# Fitting an antibody to a mixed-charge site on an HxlR family regulator

This site on an HxlR family transcriptional regulator from Pseudomonadota sets acidic and basic side chains close together, with hydrophobic groups scattered among them. A binder must replace the water around those charges with suitable partners, although whatever attracts one residue may repel its neighbour. Here the binder is an antibody Fv. Every structure and binding effect described below is predicted by computation, not measured.

Target sequence: MTAGQKCPVETTVDVTGGKWKPMIIYRLLDGPRRFGELRRLVGDPSQRSLTMQLRELEADGIVDREVFAEVPPRVEYSLTPFGQTLAPVLIAMRDWGIAFQKRRSQSEACLR

Starting Fv: VH: QITLKESGPTLVKPTQTLTLTCTFSGFSLSDSKIAVSWIRQPPGKALEWLASIFGYDVKFYNPSLKSRLTVTKDTSKNQVVLTMTNMDPVDTATYYCARSYRRRFDYWGQGTLVTVSS VL: DIQMTQSPSSLSTSVGDRVTITCRASQDIDDSLAWYQQKPGKAPKLLIYDATSLQSGVASRFSGSGSGTDFTFTISSLQPEDVATYFCQQSLELPYTFGQGTKLEIK

The prefixes H: and L: mark the binder's heavy and light chains, and unprefixed residues belong to the target. Numbering is sequential along each chain, with no antibody scheme applied. Each mutant is made from, and compared with, the best design so far, called the incumbent.

## Mutant 1

H:F54N/L:S32E has a positive predicted effect and becomes the incumbent. In CDR-H2, H:F54 lies against D30, whereas the smaller asparagine only grazes L29 and Q84. Nearby, H:Y56 gains contact with P81. In CDR-L1, L:S32 gives up a hydrogen bond to E37, and the new glutamate rests against that like charge. These contacts do not readily explain the gain.

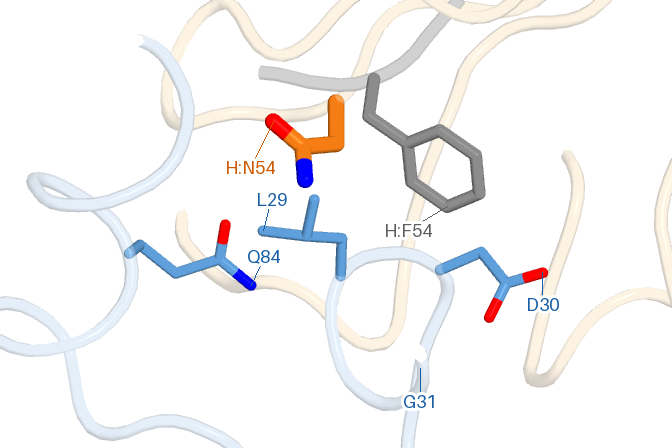
H:F54N near L29, D30 and Q84, with the old side chain gray, the new one orange and target residues blue. In every panel, a dashed line is a polar contact in that particular model; the discussion ignores those that don't recur across predictions.

## Mutant 2

For H:R103S/L:S91D, the predicted effect is strongly negative. In CDR-H3, H:R103 hydrogen-bonds to the backbone of the target loop at D30, G31 and P32, while L:S91 in CDR-L3 just brushes R33. The mutant cannot be placed reliably on the target. Serine is probably too short to replace arginine, though the added aspartate may also matter.

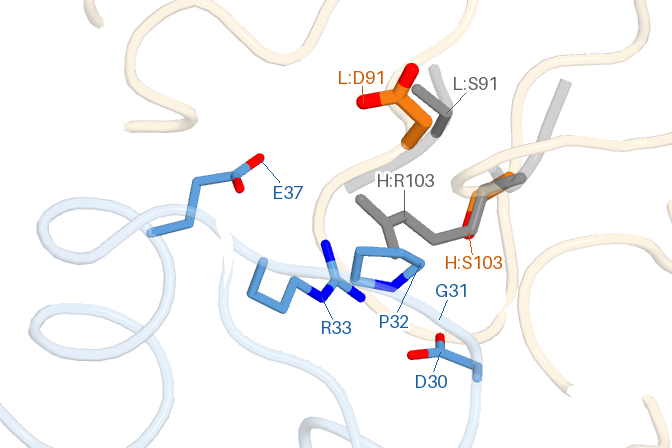
H:R103S/L:S91D beside the D30 to R33 loop and E37.

## Mutant 3

H:Y56R/H:R103K gives a negative predicted effect. Lysine keeps the charge at H:103 and the backbone bond to P32, but loses those to D30 and G31. This suggests that arginine's broad, hydrogen-donating guanidinium group matters beyond its charge. H:R56 also keeps Q84 while losing the tyrosine's contact with P81, so either change could be responsible.

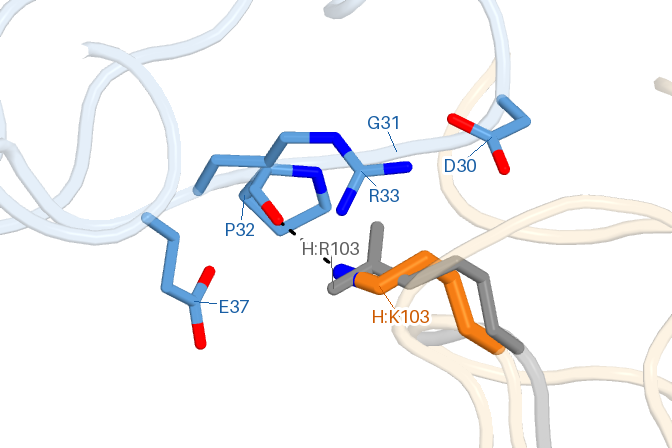
H:R103K with D30, G31, P32 and R33.

## Mutant 4

With H:V58K/L:Y96N, the predicted effect is large and negative. In the incumbent, H:V58 of CDR-H2 sits against A87 on a helix, and L:Y96 of CDR-L3 hydrogen-bonds to D30. No dependable structure emerges for the mutant complex. Lysine may suit the nonpolar spot poorly, and asparagine may fall short of D30.

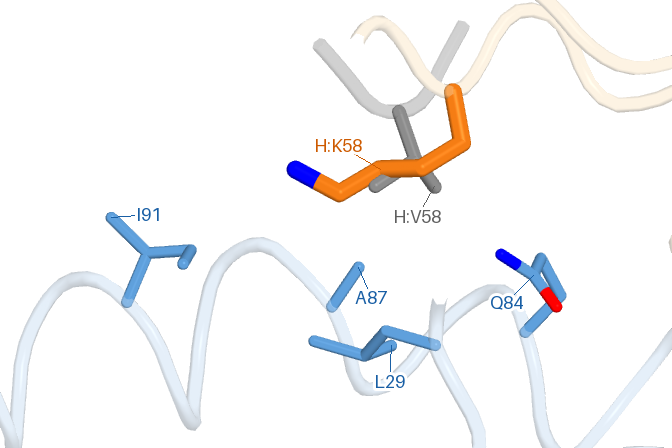
H:V58K among L29, Q84, A87 and I91.

## Mutant 5

The predicted effect of H:I34V/H:N54Q/L:E32A/L:Y96K is negative. The longer H:Q54 reaches D30 and bonds to the L29 backbone, while H:34 has no stable contact before or after. However, L:A32 nearly loses touch with E37, L:K96 leaves the tyrosine's bond to D30 unreplaced, and a salt bridge between L:D50 and R74 disappears. The losses plausibly outweigh the new bond.

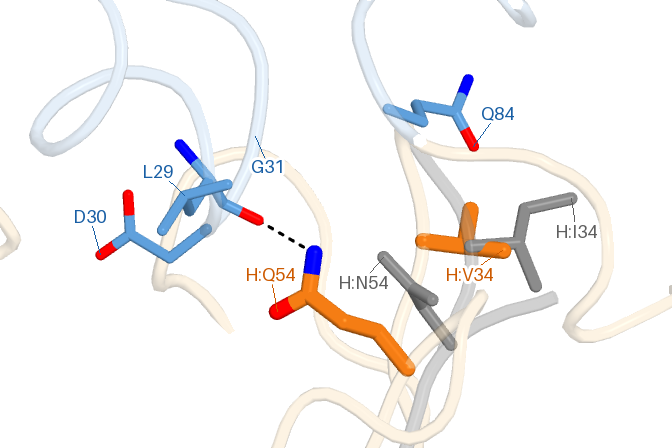
H:N54Q/H:I34V shown with L29, D30, G31 and Q84.

## Mutant 6

H:R102L/L:I29P/L:E93A/L:Y96G has a sharply negative predicted effect. Leucine at H:102 in CDR-H3 still touches P32 but cannot keep the salt bridge to E76. In CDR-L3, L:A93 loses the bridge to R27 and L:G96 the bond to D30. L:29 skims R40 either way. Stripping out polar partners is a likely cause, alongside lost heavy-chain contacts with E66, P81 and A87.

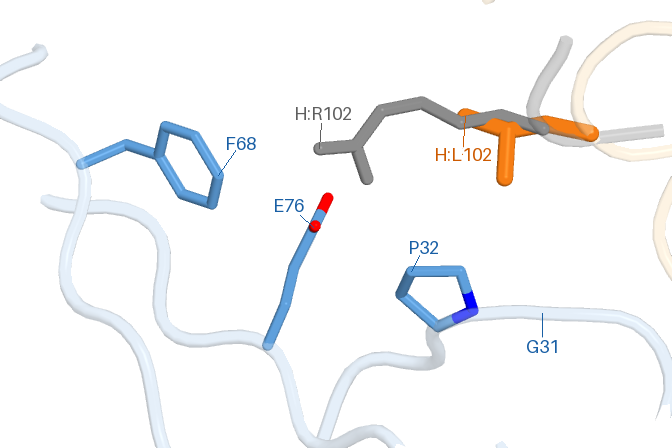
H:R102L near P32, F68 and E76.

## Mutant 7

H:V58S/L:L92M is about neutral in predicted effect, so the incumbent stays. H:S58 trades packing against A87 for a hydrogen bond to Q84. In CDR-L3, methionine preserves leucine's contacts with E37 and L41 and its backbone bond to R33, as befits a similar hydrophobic side chain. The H:R102 contact with P32 and the L:D50 bridge to R74 go without evident net cost.

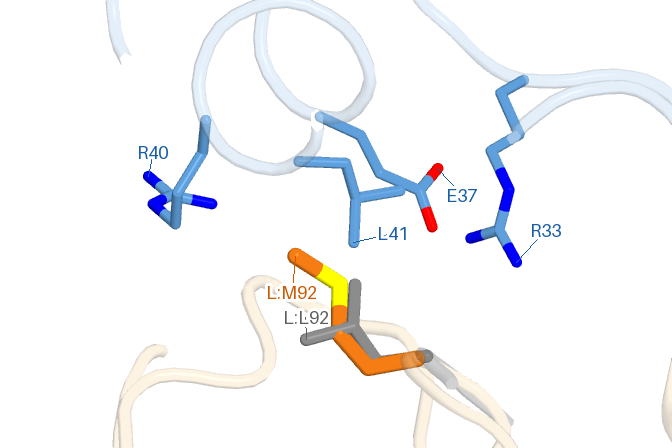
L:L92M with R33, E37, R40 and L41.

## Mutant 8

For H:S32N/H:R102Y/L:L94H/L:Y96K, the predicted effect is positive, and all these changes are carried forward. In CDR-H1, the hydrogen bond from H:32 moves from Q84 to S78. H:Y102 replaces a salt bridge to E76 with a hydrogen bond and lies against both E76 and P32.

In CDR-L3, L:H94 bonds to D30, which leucine hardly reached, and L:K96 turns a hydrogen bond with D30 into a salt bridge. Better pairing of D30 may offset the bridges lost from H:K33 to E66 and L:D50 to R74. Notice that the same lysine finds no partner in mutant 5, so its surroundings appear to matter.

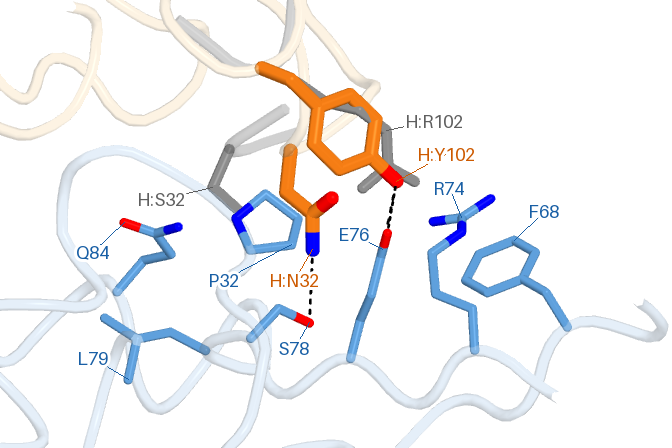
H:R102Y/H:S32N with P32, E76, S78 and Q84.

## Mutant 9

H:R103D/L:D50Y/L:L92W/L:K96H produces a strongly negative predicted effect. It removes the bonds from H:R103 to the loop backbone and the L:K96 bridge to D30. It also adds bulk at L:92, beside E37 and L41, and at L:50 in CDR-L2, which only grazed R34. The new arrangement is too uncertain to read, but putting an acid near D30 is plausibly repulsive.

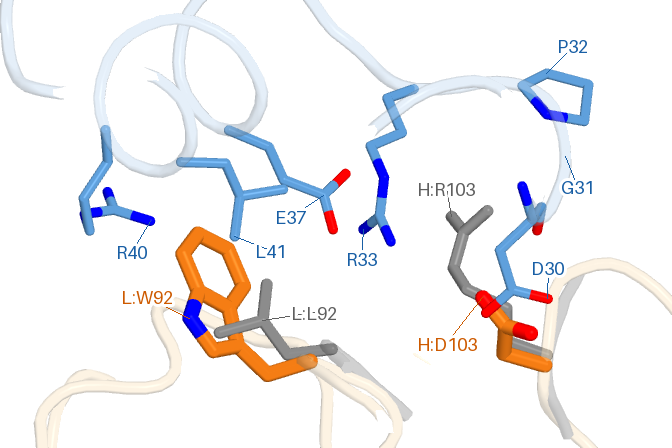
H:R103D/L:L92W near D30, R33, E37 and L41, with the mutant laid onto the earlier design's pose.

## Mutant 10

The predicted effect of H:Y56E/H:V58Y/H:Y102E/L:E32N is heavily negative. Glutamates replace the rings that cover P81 and Q84 (H:Y56) and P32 and E76 (H:Y102). H:58 grows beside A87, and L:32 loses its charge beside E37. Without a trustworthy model of the complex, lost packing and repulsion from E76 remain conjectures.

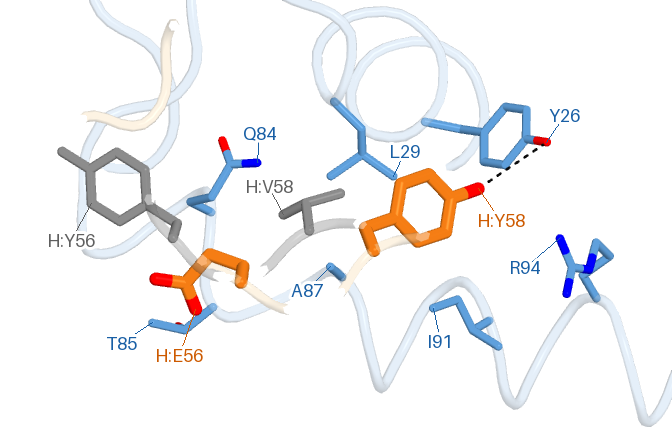
H:V58Y/H:Y56E with L29, Q84, A87 and I91.

## Mutant 11

H:F60I/H:Y102G/L:D28N/L:E32K has a negative predicted effect. L:K32 makes a salt bridge with E37, but now faces a like charge in R34, and L:N28 trades its bridge to R40 for a backbone hydrogen bond. H:I60 in CDR-H2 keeps D30 but loses L29, while H:G102 loses E76 and most contact with P32. Among other shifts, H:R103 loses its bond to G31. Pairing E37, even with the H:K33 bridge to E66 restored, apparently cannot compensate.

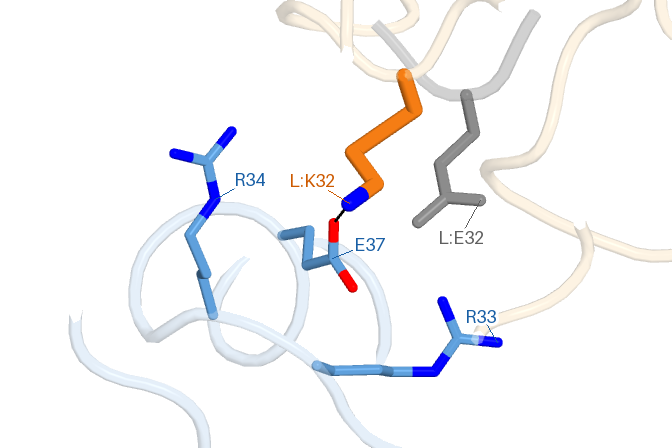
L:E32K beside R33, R34 and E37.

## Mutant 12

With H:K33Y/H:R103K comes a large negative predicted effect. Where H:K33 in CDR-H1 touches only P32, tyrosine bonds to the backbones of L28 and L79 and packs widely, including against L29 and Q84. Yet H:K103 again loses the backbone bonds to D30 and G31, and heavy-chain contacts from H:N32, H:Y56 and H:F60 are lost. A well-connected new residue need not improve the whole interface.

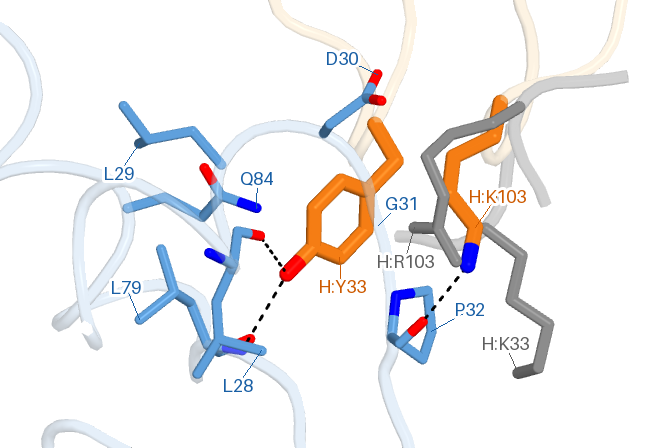
H:R103K/H:K33Y with L28 to P32, L79 and Q84.

## Mutant 13

For H:D31T/L:Q55A/L:H94L, the predicted effect is negative. Neither H:31 nor L:55 holds the target before or after. Leucine at L:94 gives up histidine's bond to D30 and merely brushes D30 and R94. That is the most direct candidate for the cause, although H:N32 also loses S78 and H:V58 shifts from A87 to Q84.

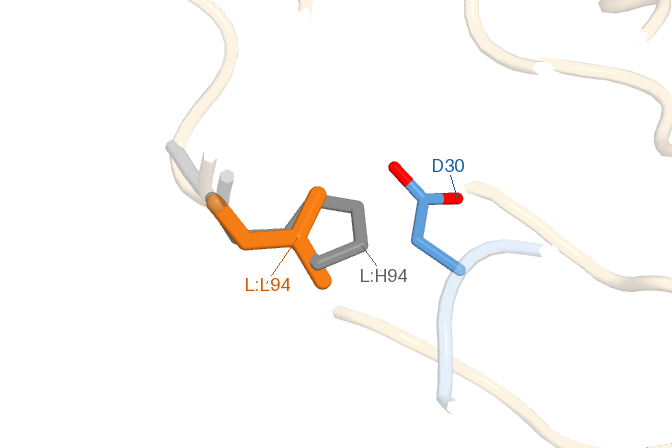
L:H94L beside D30, with the old binder laid onto the new pose.

## Mutant 14

H:R103V/L:E32K is strongly negative in predicted effect. Valine has no side-chain donor for the loop backbone and scarcely reaches D30 or R33. L:K32 again bridges to E37 while sitting near R34, and heavy-chain contacts with S78, P81 and A87 vanish. As in the other H:103 mutants, loss of the arginine is the likely problem.

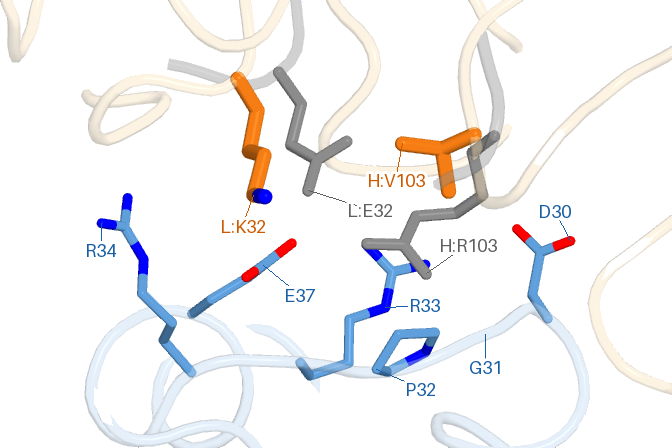
H:R103V/L:E32K with D30 to R34 and E37.

## Mutant 15

H:Y102R/L:H94L restores two starting residues, and the predicted effect is negative. H:R102 regains its salt bridge to E76 but lies close to the positive R74, a conflict that neutral tyrosine avoids. L:L94 loses the bond to D30, and H:N32 the bond to S78. Any of these may contribute, despite a new bridge from H:R103 to D30.

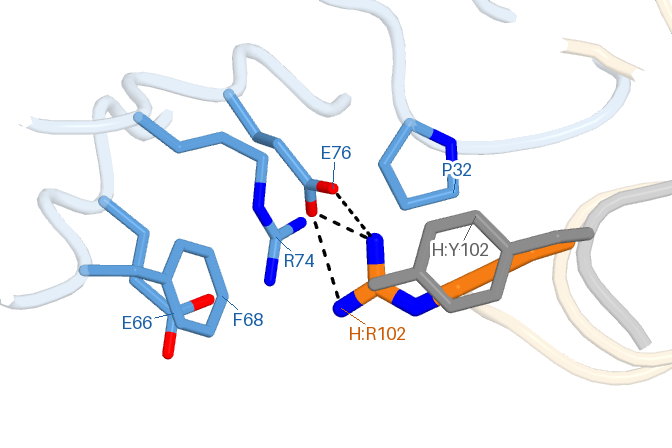
H:Y102R near P32, R74 and E76.

## Mutant 16

The predicted effect of H:Y56W/L:L92N is negative. Tryptophan keeps the tyrosine's contacts with P81 and Q84. L:N92 retains the backbone bond to R33 but no longer rests against E37 and L41, and both L:D30 and L:D31 now lie near the acidic E37. Since methionine keeps that packing in mutant 7, L:92 seems to prefer a hydrophobic side chain.

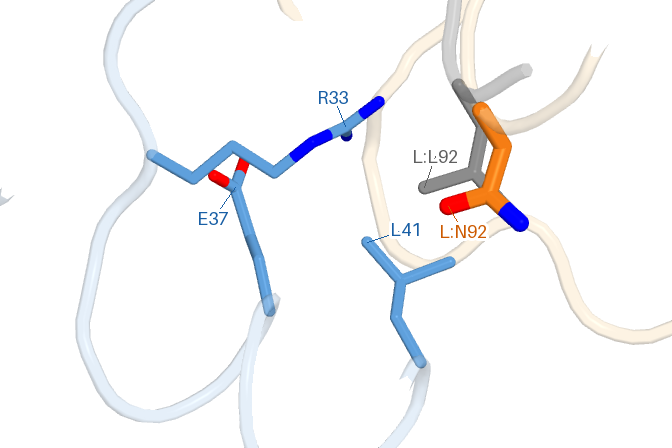
L:L92N with R33, E37 and L41.

## Mutant 17

H:Y102F/L:E93H carries a strongly negative predicted effect. Phenylalanine still covers P32 and E76 but lacks the hydroxyl that bonds to E76. L:H93 loses the salt bridge to R27 and only skims L41. H:N32 also lets go of S78, and L:L92 of L41. The hydroxyl, the acid or both seem important, but this mutant cannot separate them.

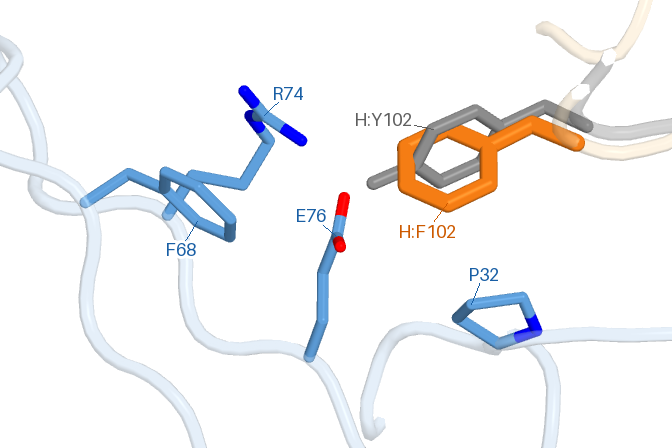
H:Y102F among P32, F68, R74 and E76.

## Mutant 18

H:A35K/L:H94L/L:P95R has a positive predicted effect and becomes the incumbent. In CDR-H1, where alanine made no lasting contact, H:K35 forms a salt bridge with D30. L:L94 loses histidine's hydrogen bond but now nestles against Y26, L29, D30 and I91, unlike in mutants 13 and 15.

L:95 has no stable target contact in either form, so removing proline may help by letting CDR-L3 settle differently, though no mutant isolates this. New polar links form with Q84, R33 and Y26, and H:K66 no longer sits near the like-charged R94. In exchange, H:F60 loses D30 and L:D31 loses its bridge to R34.

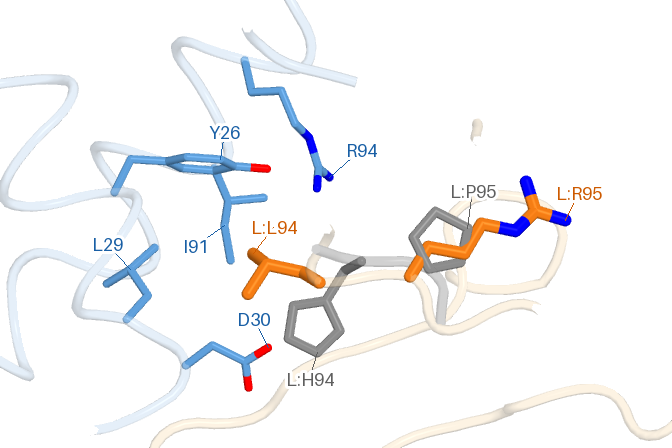
L:H94L/L:P95R with Y26, L29, D30 and I91, the old binder laid onto the new pose.

## The resulting design

Mutant 18 is the best design overall, with a large positive predicted effect relative to the start. It carries H:S32N/H:A35K/H:F54N/H:R102Y and L:S32E/L:P95R/L:Y96K, with L:94 back to its original leucine.

Final Fv: VH: QITLKESGPTLVKPTQTLTLTCTFSGFSLSDNKIKVSWIRQPPGKALEWLASINGYDVKFYNPSLKSRLTVTKDTSKNQVVLTMTNMDPVDTATYYCARSYYRRFDYWGQGTLVTVSS VL: DIQMTQSPSSLSTSVGDRVTITCRASQDIDDELAWYQQKPGKAPKLLIYDATSLQSGVASRFSGSGSGTDFTFTISSLQPEDVATYFCQQSLELRKTFGQGTKLEIK

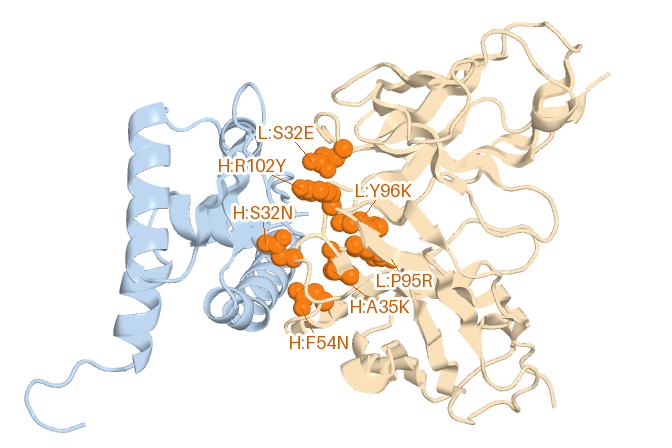
The whole final complex, with the target pale blue, the binder pale orange and side chains that differ from the start as orange spheres.

## What this target wants

The predictions favor a binder centred on the target loop from D30 to R33, with arginine at H:103 bonding to its backbone and lysines at H:35 and L:96 pairing with D30. Around that centre, they favor tyrosine at H:102 to cover P32 and bond to E76, and glutamate at L:93 for R27 and Y26.

The favored packing comes from aromatic rings at H:56 (P81 and Q84) and H:60 (L29), with a hydrophobic side chain at L:92 (L41) and a small one at H:58. Leucine suits L:94 when it can reach the patch formed by Y26, L29 and I91. Otherwise, designs with a histidine that bonds to D30 fare better.

Because the changes come in groups, each preference is an inference. The predictions argue against replacing H:R103, even with lysine, against removing the polar partners of D30, E76 and R27, and against adding a charge for one target residue without checking its neighbours.